Interviewer: We have an 81-residue minibinder against Cys-tRNA(Pro)/Cys-tRNA(Cys) deacylase.

The target is: MAKKKKLKKTLVDQILDKAKIAHESLDFNGLDGELPAGIERSSIFKTLALIGDKTGPLIGIVPITEHLSEKKFAKVSANKKVSMIPQKDLEKTTGYIHGANNPVGIRQRHNFPIYIDQVALEMGQMIVSAGELKRSIRIDSQVLADFVSADFADIKE

The starting design is: EDLYVEYYEIFRRWLQRDAAAGSPDAARYLARLSEVFERFVAVRRRLAAGEASEELERLSERLEDELHAIFRAYFALIARQ

Predicted complex (target, then binder):
């Protein structure tokens, strides 16, 4: 209970709190690259921005320990081809720098299709960036998908 | 493989579909993009073949900036819907 009062709320935290969406706010600062006890690397997801030849910009979310499969993603999203958005274009497309990209903030600004790898549903919970470096949220995977209007699919290699 | 060429090729295909669907804005942006993109591909091909000059590299950067500006303008336009 009292632990939440020490962390500054990110905009993502504020959005979720306003929507009354249960989540845990995480701060990885001061850990020298180590993960807190009880957090597996495979439960941390990266939010990747791509462009598809039929849909335009779209979002794929996979564990940081895995690679997004462009072939699977193109099929799932009904594109013939997809490509990663280059790093220099990322901030202007999503509003976030590398490492801070996240589905909650993206949905606030954009109507991009969002896909989460189905492994997140199997895990039950997932960790995504809170829109600031070293800040994340842990949240029920289905609750996140519903809130950002994302679909689960097989999109990792 | 040149990932920037591939990326802007996919953007061009997306514009082509919007233009074919009847968007006059997409058609205008496609015309602008196609002109710049053809020049960009030619420059990237020369760089890949080992032609090294500061002038060619600056031209590549300028053309890339133009492609990005076209993307940003089109994206901002459709995001206002």
């Amino acid at each position: 209970m009292a632990k939440k009062k020490k962390l500054k709320k990110t905009l993502v935290d504020q959005i979720l709190d306003k929507a009354k969406i249960a989540h845990e706010s995480l701060d990885f600062n001061g850990l020298d690259g180590e993960l807190p006890a009880g957090i597996e690397r495979s439960s941390i997801f990266k939010t990747l921005a791509l462009i598809g030849d039929k849909t335009g910009p779209l979002i794929g979310i996979v564990p940081i320990t895995e690679h997004l499969s462009e072939k699977k993603f193109a099929k799932v999203s009904a594109n013939k081809k997809v490509s990663m958005i280059p790093q220099k274009d990322l901030e202007k497309t999503t509003g976030y720098i590398h490492g801070a990209n996240n589905p909650v903030g993206i949905r606030q600004r954009h109507n991009f299709p969002i896909y989460i790898d189905q492994v997140a549903l199997e895990m039950g919970q997932m960790i995504v960036s809170a829109g600031e470096l070293k800040r994340s949220i842990r949240i029920d995977s289905q609750v996140l998908a519903d809130f950002v209007s994302a679909d689960f699919a097989d999109i990792k290699e | 493989e040149d990932l920037y060429v591939e990326y802007y090729e996919i953007f061009r295909r997306w514009l082509q579909r919007d233009a074919a669907a009847g968007s006059p804005d997409a058609a205008r942006y496609l015309a602008r993009l196609s002109e710049v993109f053809e020049r960009f591909v030619a420059v990237r091909r020369r760089l890949a073949a080992g032609e090294a000059s500061e002038e060619l590299e600056r031209l590549s950067e300028r053309l890339e900036d133009e492609l990005h500006a076209i993307f940003r303008a089109y994206f901002a336009l459709i995001a206002r819907q």

How does the binder sit?

Designer: Its helix 1 lies across the target's strands and loops around Ile51 to Pro57 and Lys81 to Pro86. Its helix 3 meets the target helix carrying Lys88, Asp89 and Lys92. All structures and outcomes here are computed predictions, with no binding measured.

Interviewer: What does Ile10Met do in the binder's helix 1?

Designer: It is expected to reduce affinity sharply. Ile10 rests on the target's Ile51 to Asp53 and Lys81 to Ser83, and with methionine the binder has no reliable placement. A longer side chain may not fit there.

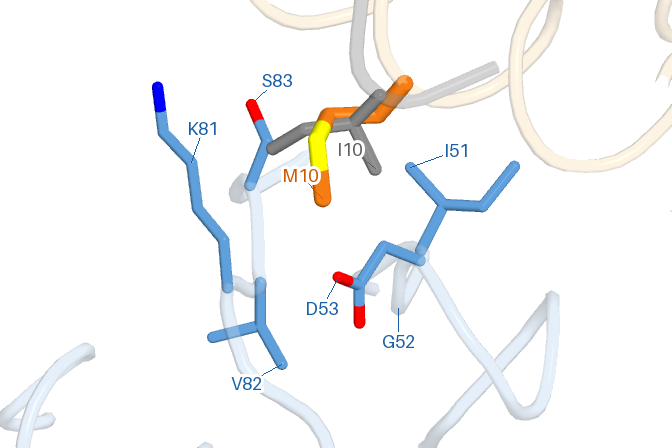
Ile10Met, with the old side chain gray, the new one orange, and target residues Ile51 to Asp53 and Lys81 to Ser83 blue. These views use one predicted model apiece and draw its polar contacts as dashes; the discussion ignores those that don't recur across predictions.

Interviewer: And Glu64Ser, in helix 3?

Designer: By the model, it is far less likely to bind. Glu64 forms a salt bridge with the target's Lys88. Serine is short and uncharged, which may be why no convincing complex emerges.

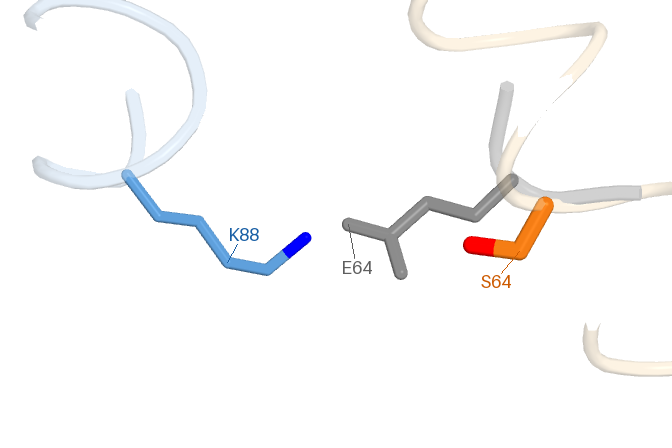
Glu64Ser beside the target's Lys88.

Interviewer: What about Arg17Gln + Asp65Tyr?

Designer: Expected affinity falls steeply. Arg17 touches the target's Lys54 and Asp65 pairs with its Lys88, but the variant's position is uncertain. Losing the salt bridge could be responsible, though this round cannot separate the mutations.

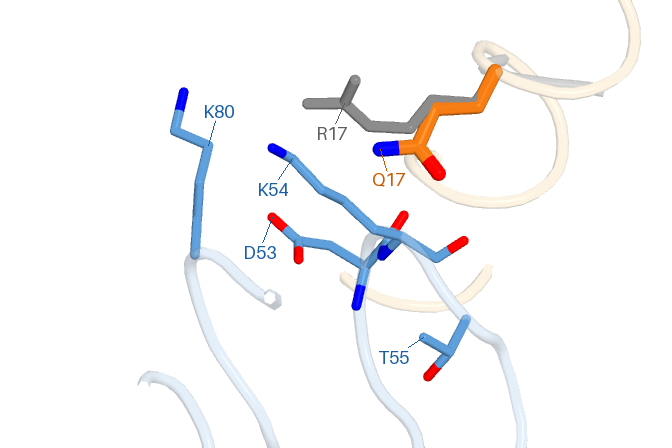
Arg17Gln laid onto the earlier pose, near the target's Asp53, Lys54 and Thr55.

Interviewer: How does Arg17His fare?

Designer: It is expected to enhance affinity, and becomes the running best. Arginine puts a positive charge near the target's Lys54. Histidine, usually neutral, keeps that contact and probably eases the repulsion.

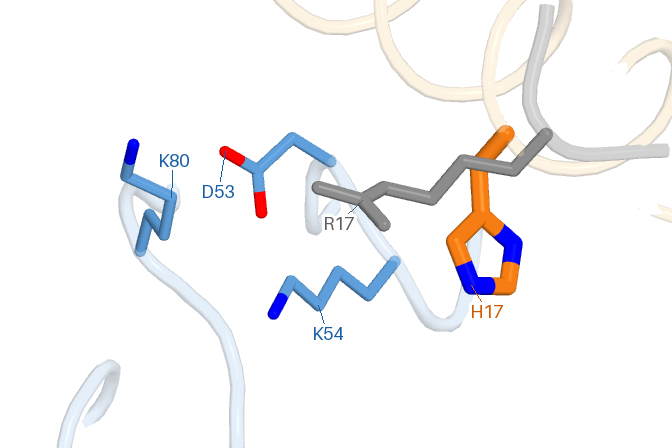
Arg17His with the target's Asp53, Lys54 and Lys80.

Interviewer: And Arg13Tyr, one helical turn away?

Designer: The model makes binding far less likely. Arg13 lies against the target's Asp53, while the tyrosine variant cannot be placed with confidence. A flexible, positive side chain may suit that acidic loop residue better than a ring.

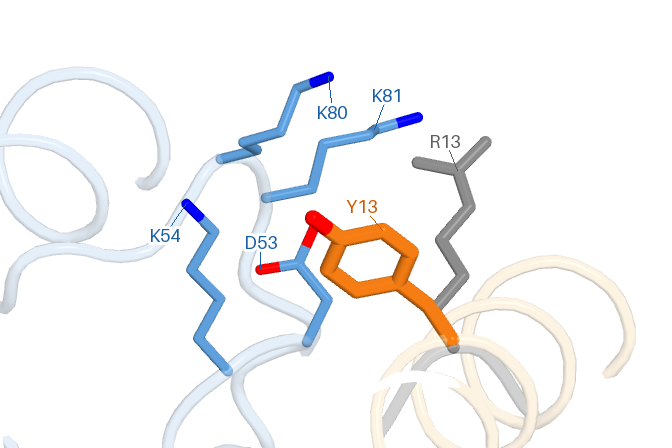
Arg13Tyr laid onto the earlier pose, near the target's Asp53, Lys54 and Lys81.

Interviewer: What comes of Arg72His, in helix 3?

Designer: This design is more likely to bind, by the model, and is carried forward. Both side chains touch the target's Lys92, so removing positive charge beside a lysine may help again. The binder's His17 also gains a hydrogen bond to the target's Lys54 backbone.

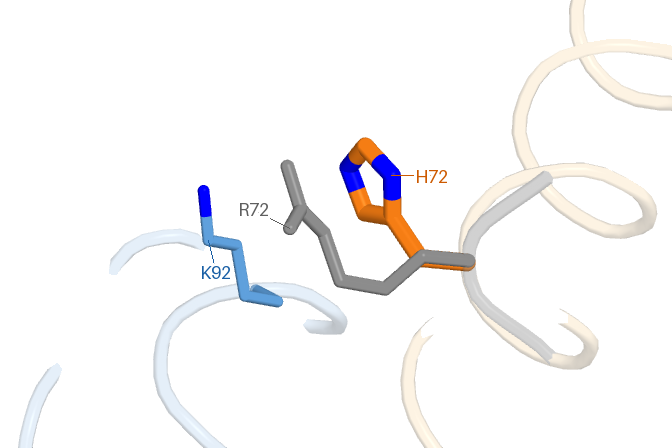
Arg72His beside the target's Lys92.

Interviewer: What happens with His17Arg?

Designer: The reversal is expected to reduce affinity greatly, so histidine stays. Arginine keeps both the packing and the backbone hydrogen bond with the target's Lys54, so the contacts don't explain the drop. Charge repulsion is a plausible cause.

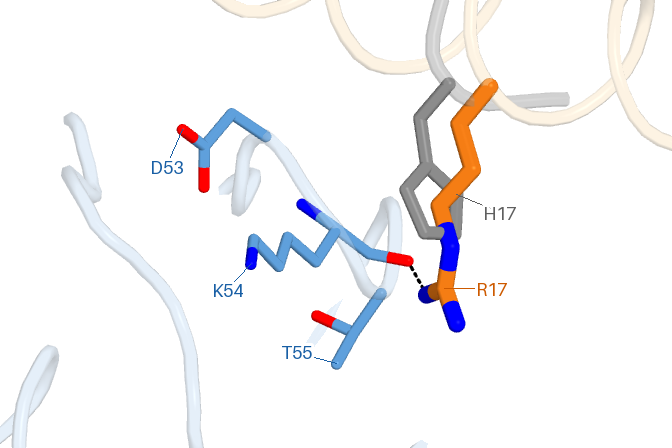
His17Arg with the target's Asp53, Lys54 and Thr55.

Interviewer: And Ile10Val + Phe75Leu?

Designer: Together they are expected to enhance affinity, giving a new running best. The smaller Val10 keeps isoleucine's contacts. Leu75, in helix 3, retains the target's Pro57 but leaves its Thr93, His110 and Phe112, while the binder's His72 picks up Thr93. Smaller side chains may seat more easily, but neither mutation can be credited alone.

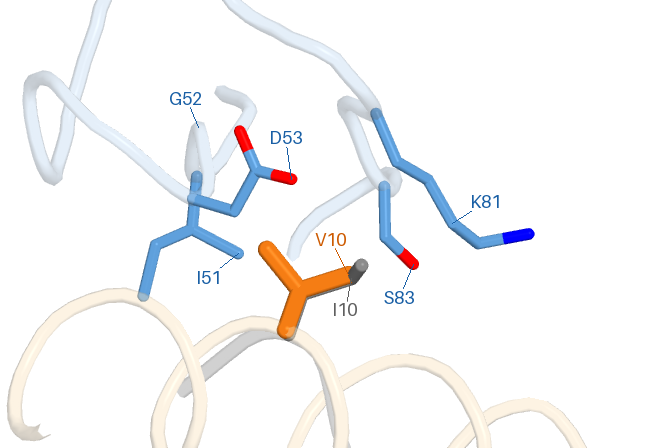
Ile10Val among the target's Ile51, Gly52, Asp53, Lys81 and Ser83.

Interviewer: What does Arg13Phe do?

Designer: It leaves the design less likely to bind, by the model. Phenylalanine still touches the target's Asp53 but cannot complement its charge, a shortcoming it shares with tyrosine that may explain both results.

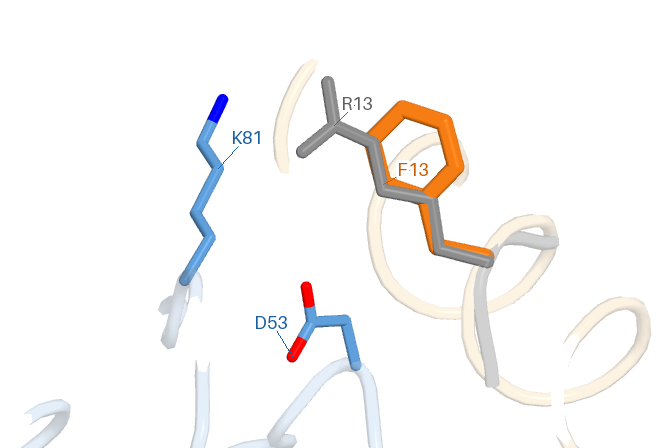
Arg13Phe with the target's Asp53 and Lys81.

Interviewer: How about Tyr7Phe + His68Ser?

Designer: Predicted affinity rises, and both are kept. Phe7, in helix 1, holds on to the target's Ile51, Ile85 and Pro86 and adds Ser83 and Met84, perhaps settling better on this largely nonpolar patch without a hydroxyl. Ser68 gives up packing against the target's Asp89 and Lys92 but keeps the hydrogen bond to Asp89. That aspartate gains a bond from the binder's His72 and loses one from its Tyr8. Either mutation could supply the benefit.

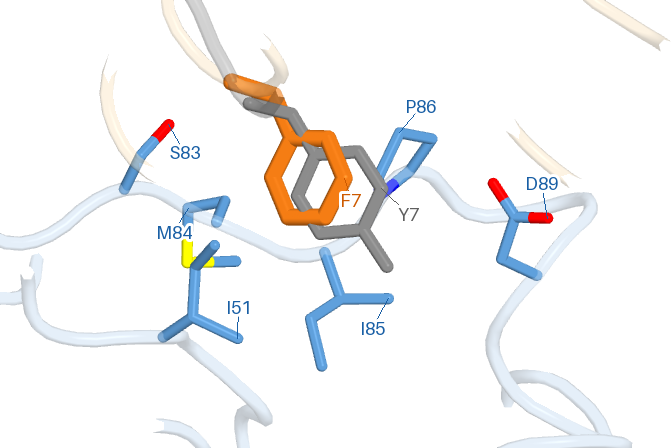
Tyr7Phe with the target's Ile51, Ser83 to Pro86, and Asp89.

Interviewer: And Trp14Val, in helix 1?

Designer: A large reduction in affinity is expected. Tryptophan spans the target's loop at Asp53, Thr55, Gly56 and Pro57, whereas valine reaches only Asp53. The binder's His17 also loses its hydrogen bond. A new salt bridge from the binder's Arg13 to that aspartate apparently cannot replace the broad ring.

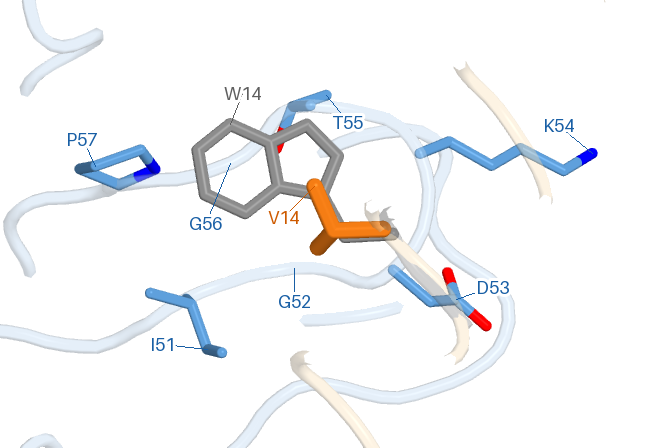
Trp14Val against target residues Ile51 to Pro57.

Interviewer: What about Tyr29His + Phe71Tyr?

Designer: Predicted affinity is about the same, and the running best stands. Position 29, in helix 2, has no lasting target contact either way. Tyr71 keeps phenylalanine's contact with the target's Ile51 and adds a hydrogen bond to its Thr93. Losses at the binder's Phe7 and His17 may offset that.

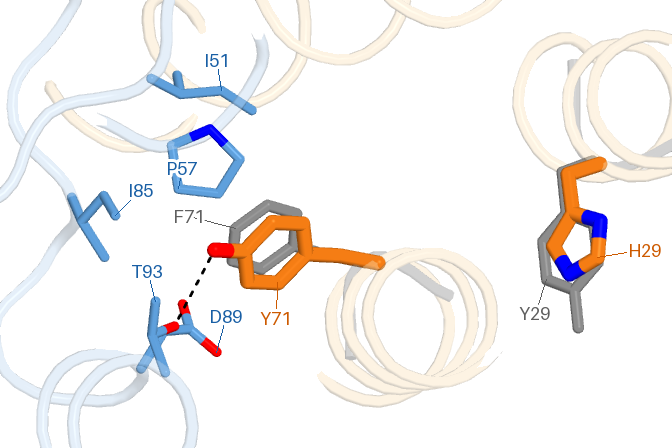
Phe71Tyr and Tyr29His, with the target's Ile51, Pro57, Ile85, Asp89 and Thr93.

Interviewer: And Glu64Lys + Leu75Tyr?

Designer: The pair is expected to reduce affinity. Lys64 loses the salt bridge and only grazes the target's Lys88. Tyr75 keeps the target's Pro57 and trades its Thr93 for Phe112 and His110, hydrogen bonding to the latter. Blaming the lost bridge would fit Glu64Ser, but this round doesn't isolate it.

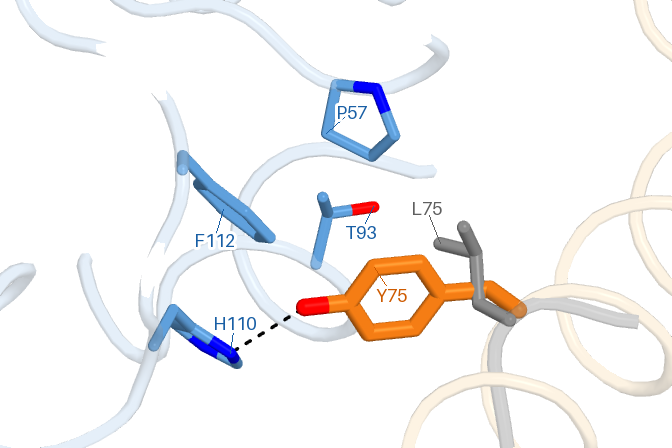
Leu75Tyr with the target's Pro57, Thr93, His110 and Phe112.

Interviewer: What does Glu6Asp change?

Designer: By the model, binding is about as likely as before, and the mutation is not kept. Either acid merely brushes the target's Ser83 from helix 1, so length seems to matter little here.

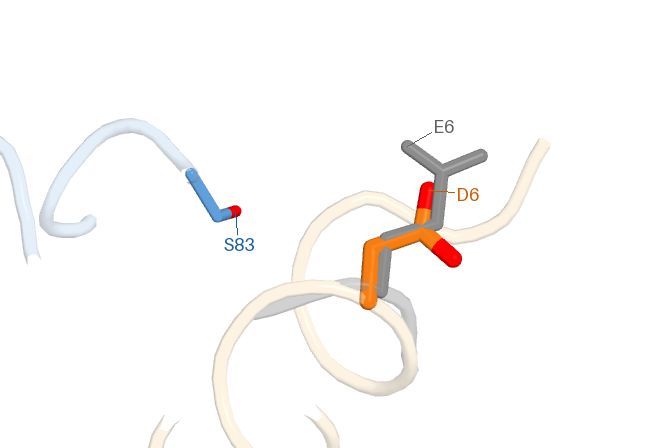
Glu6Asp beside the target's Ser83.

Interviewer: And Phe7Leu?

Designer: It is far less likely to bind, by the model. Leucine keeps the target's Ile85 and Pro86 but loses Ile51, Ser83 and Met84, suggesting that it takes a ring to cover this patch. The binder's His17 also loses its hydrogen bond, and its Glu6 comes near the target's like-charged Glu70.

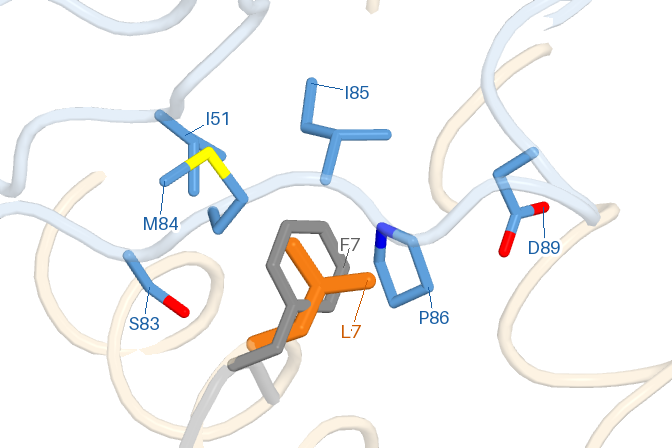
Phe7Leu with the target's Ile51, Ser83 to Pro86, and Asp89.

Interviewer: How does Val10Trp + Leu75Gln fare?

Designer: Affinity is expected to drop heavily, and no dependable pose appears. Tryptophan may crowd valine's site by the target's Gly52, while glutamine puts a polar group where leucine meets the target's Pro57 and Thr93. Either could be at fault.

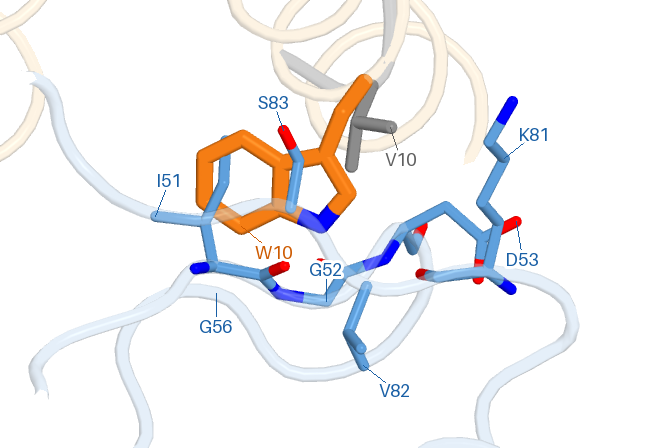
Val10Trp laid onto the earlier pose, among the target's Ile51 to Asp53, Gly56, and Lys81 to Ser83.

Interviewer: Which design is best overall?

Designer: The one carrying Tyr7Phe + Ile10Val + Arg17His + His68Ser + Arg72His + Phe75Leu. By the model, it is far more likely to bind than the start, and its interface is predicted with confidence.

Its sequence is: EDLYVEFYEVFRRWLQHDAAAGSPDAARYLARLSEVFERFVAVRRRLAAGEASEELERLSERLEDELSAIFHAYLALIARQ

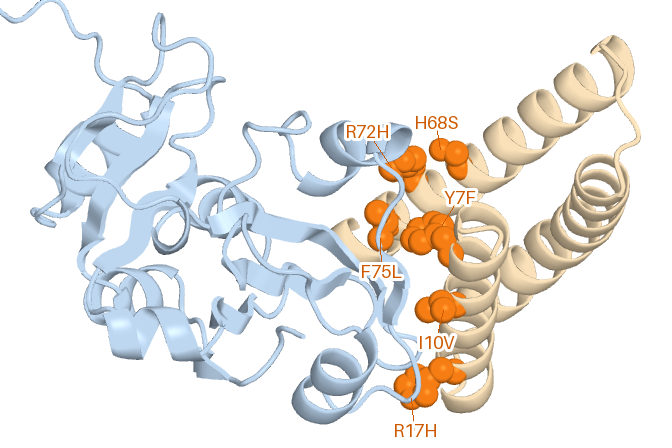
The final complex, with the target pale blue, the binder pale orange and the side chains that differ from the start as orange spheres.

Interviewer: So what does this target want from a binder?

Designer: On helix 1, the predictions favor phenylalanine at 7 over the target's Ile51 and Ser83 to Pro86, a compact branched residue at 10, arginine at 13 beside the target's Asp53, and tryptophan at 14 across that loop. On helix 3, they favor acids at 64 and 65 facing the target's Lys88, and hydrogen bond donors at 68 and 72 for its Asp89. Histidine is preferred to arginine at 17 and 72, both beside target lysines. The binder's Val10, Ser68 and Leu75 are supported only as members of pairs, and Asp65 is never changed alone.

The predictions argue against long or bulky residues at 10, rings at 13, smaller aliphatic residues at 7 or 14, and giving up the salt bridges to the target's Lys88.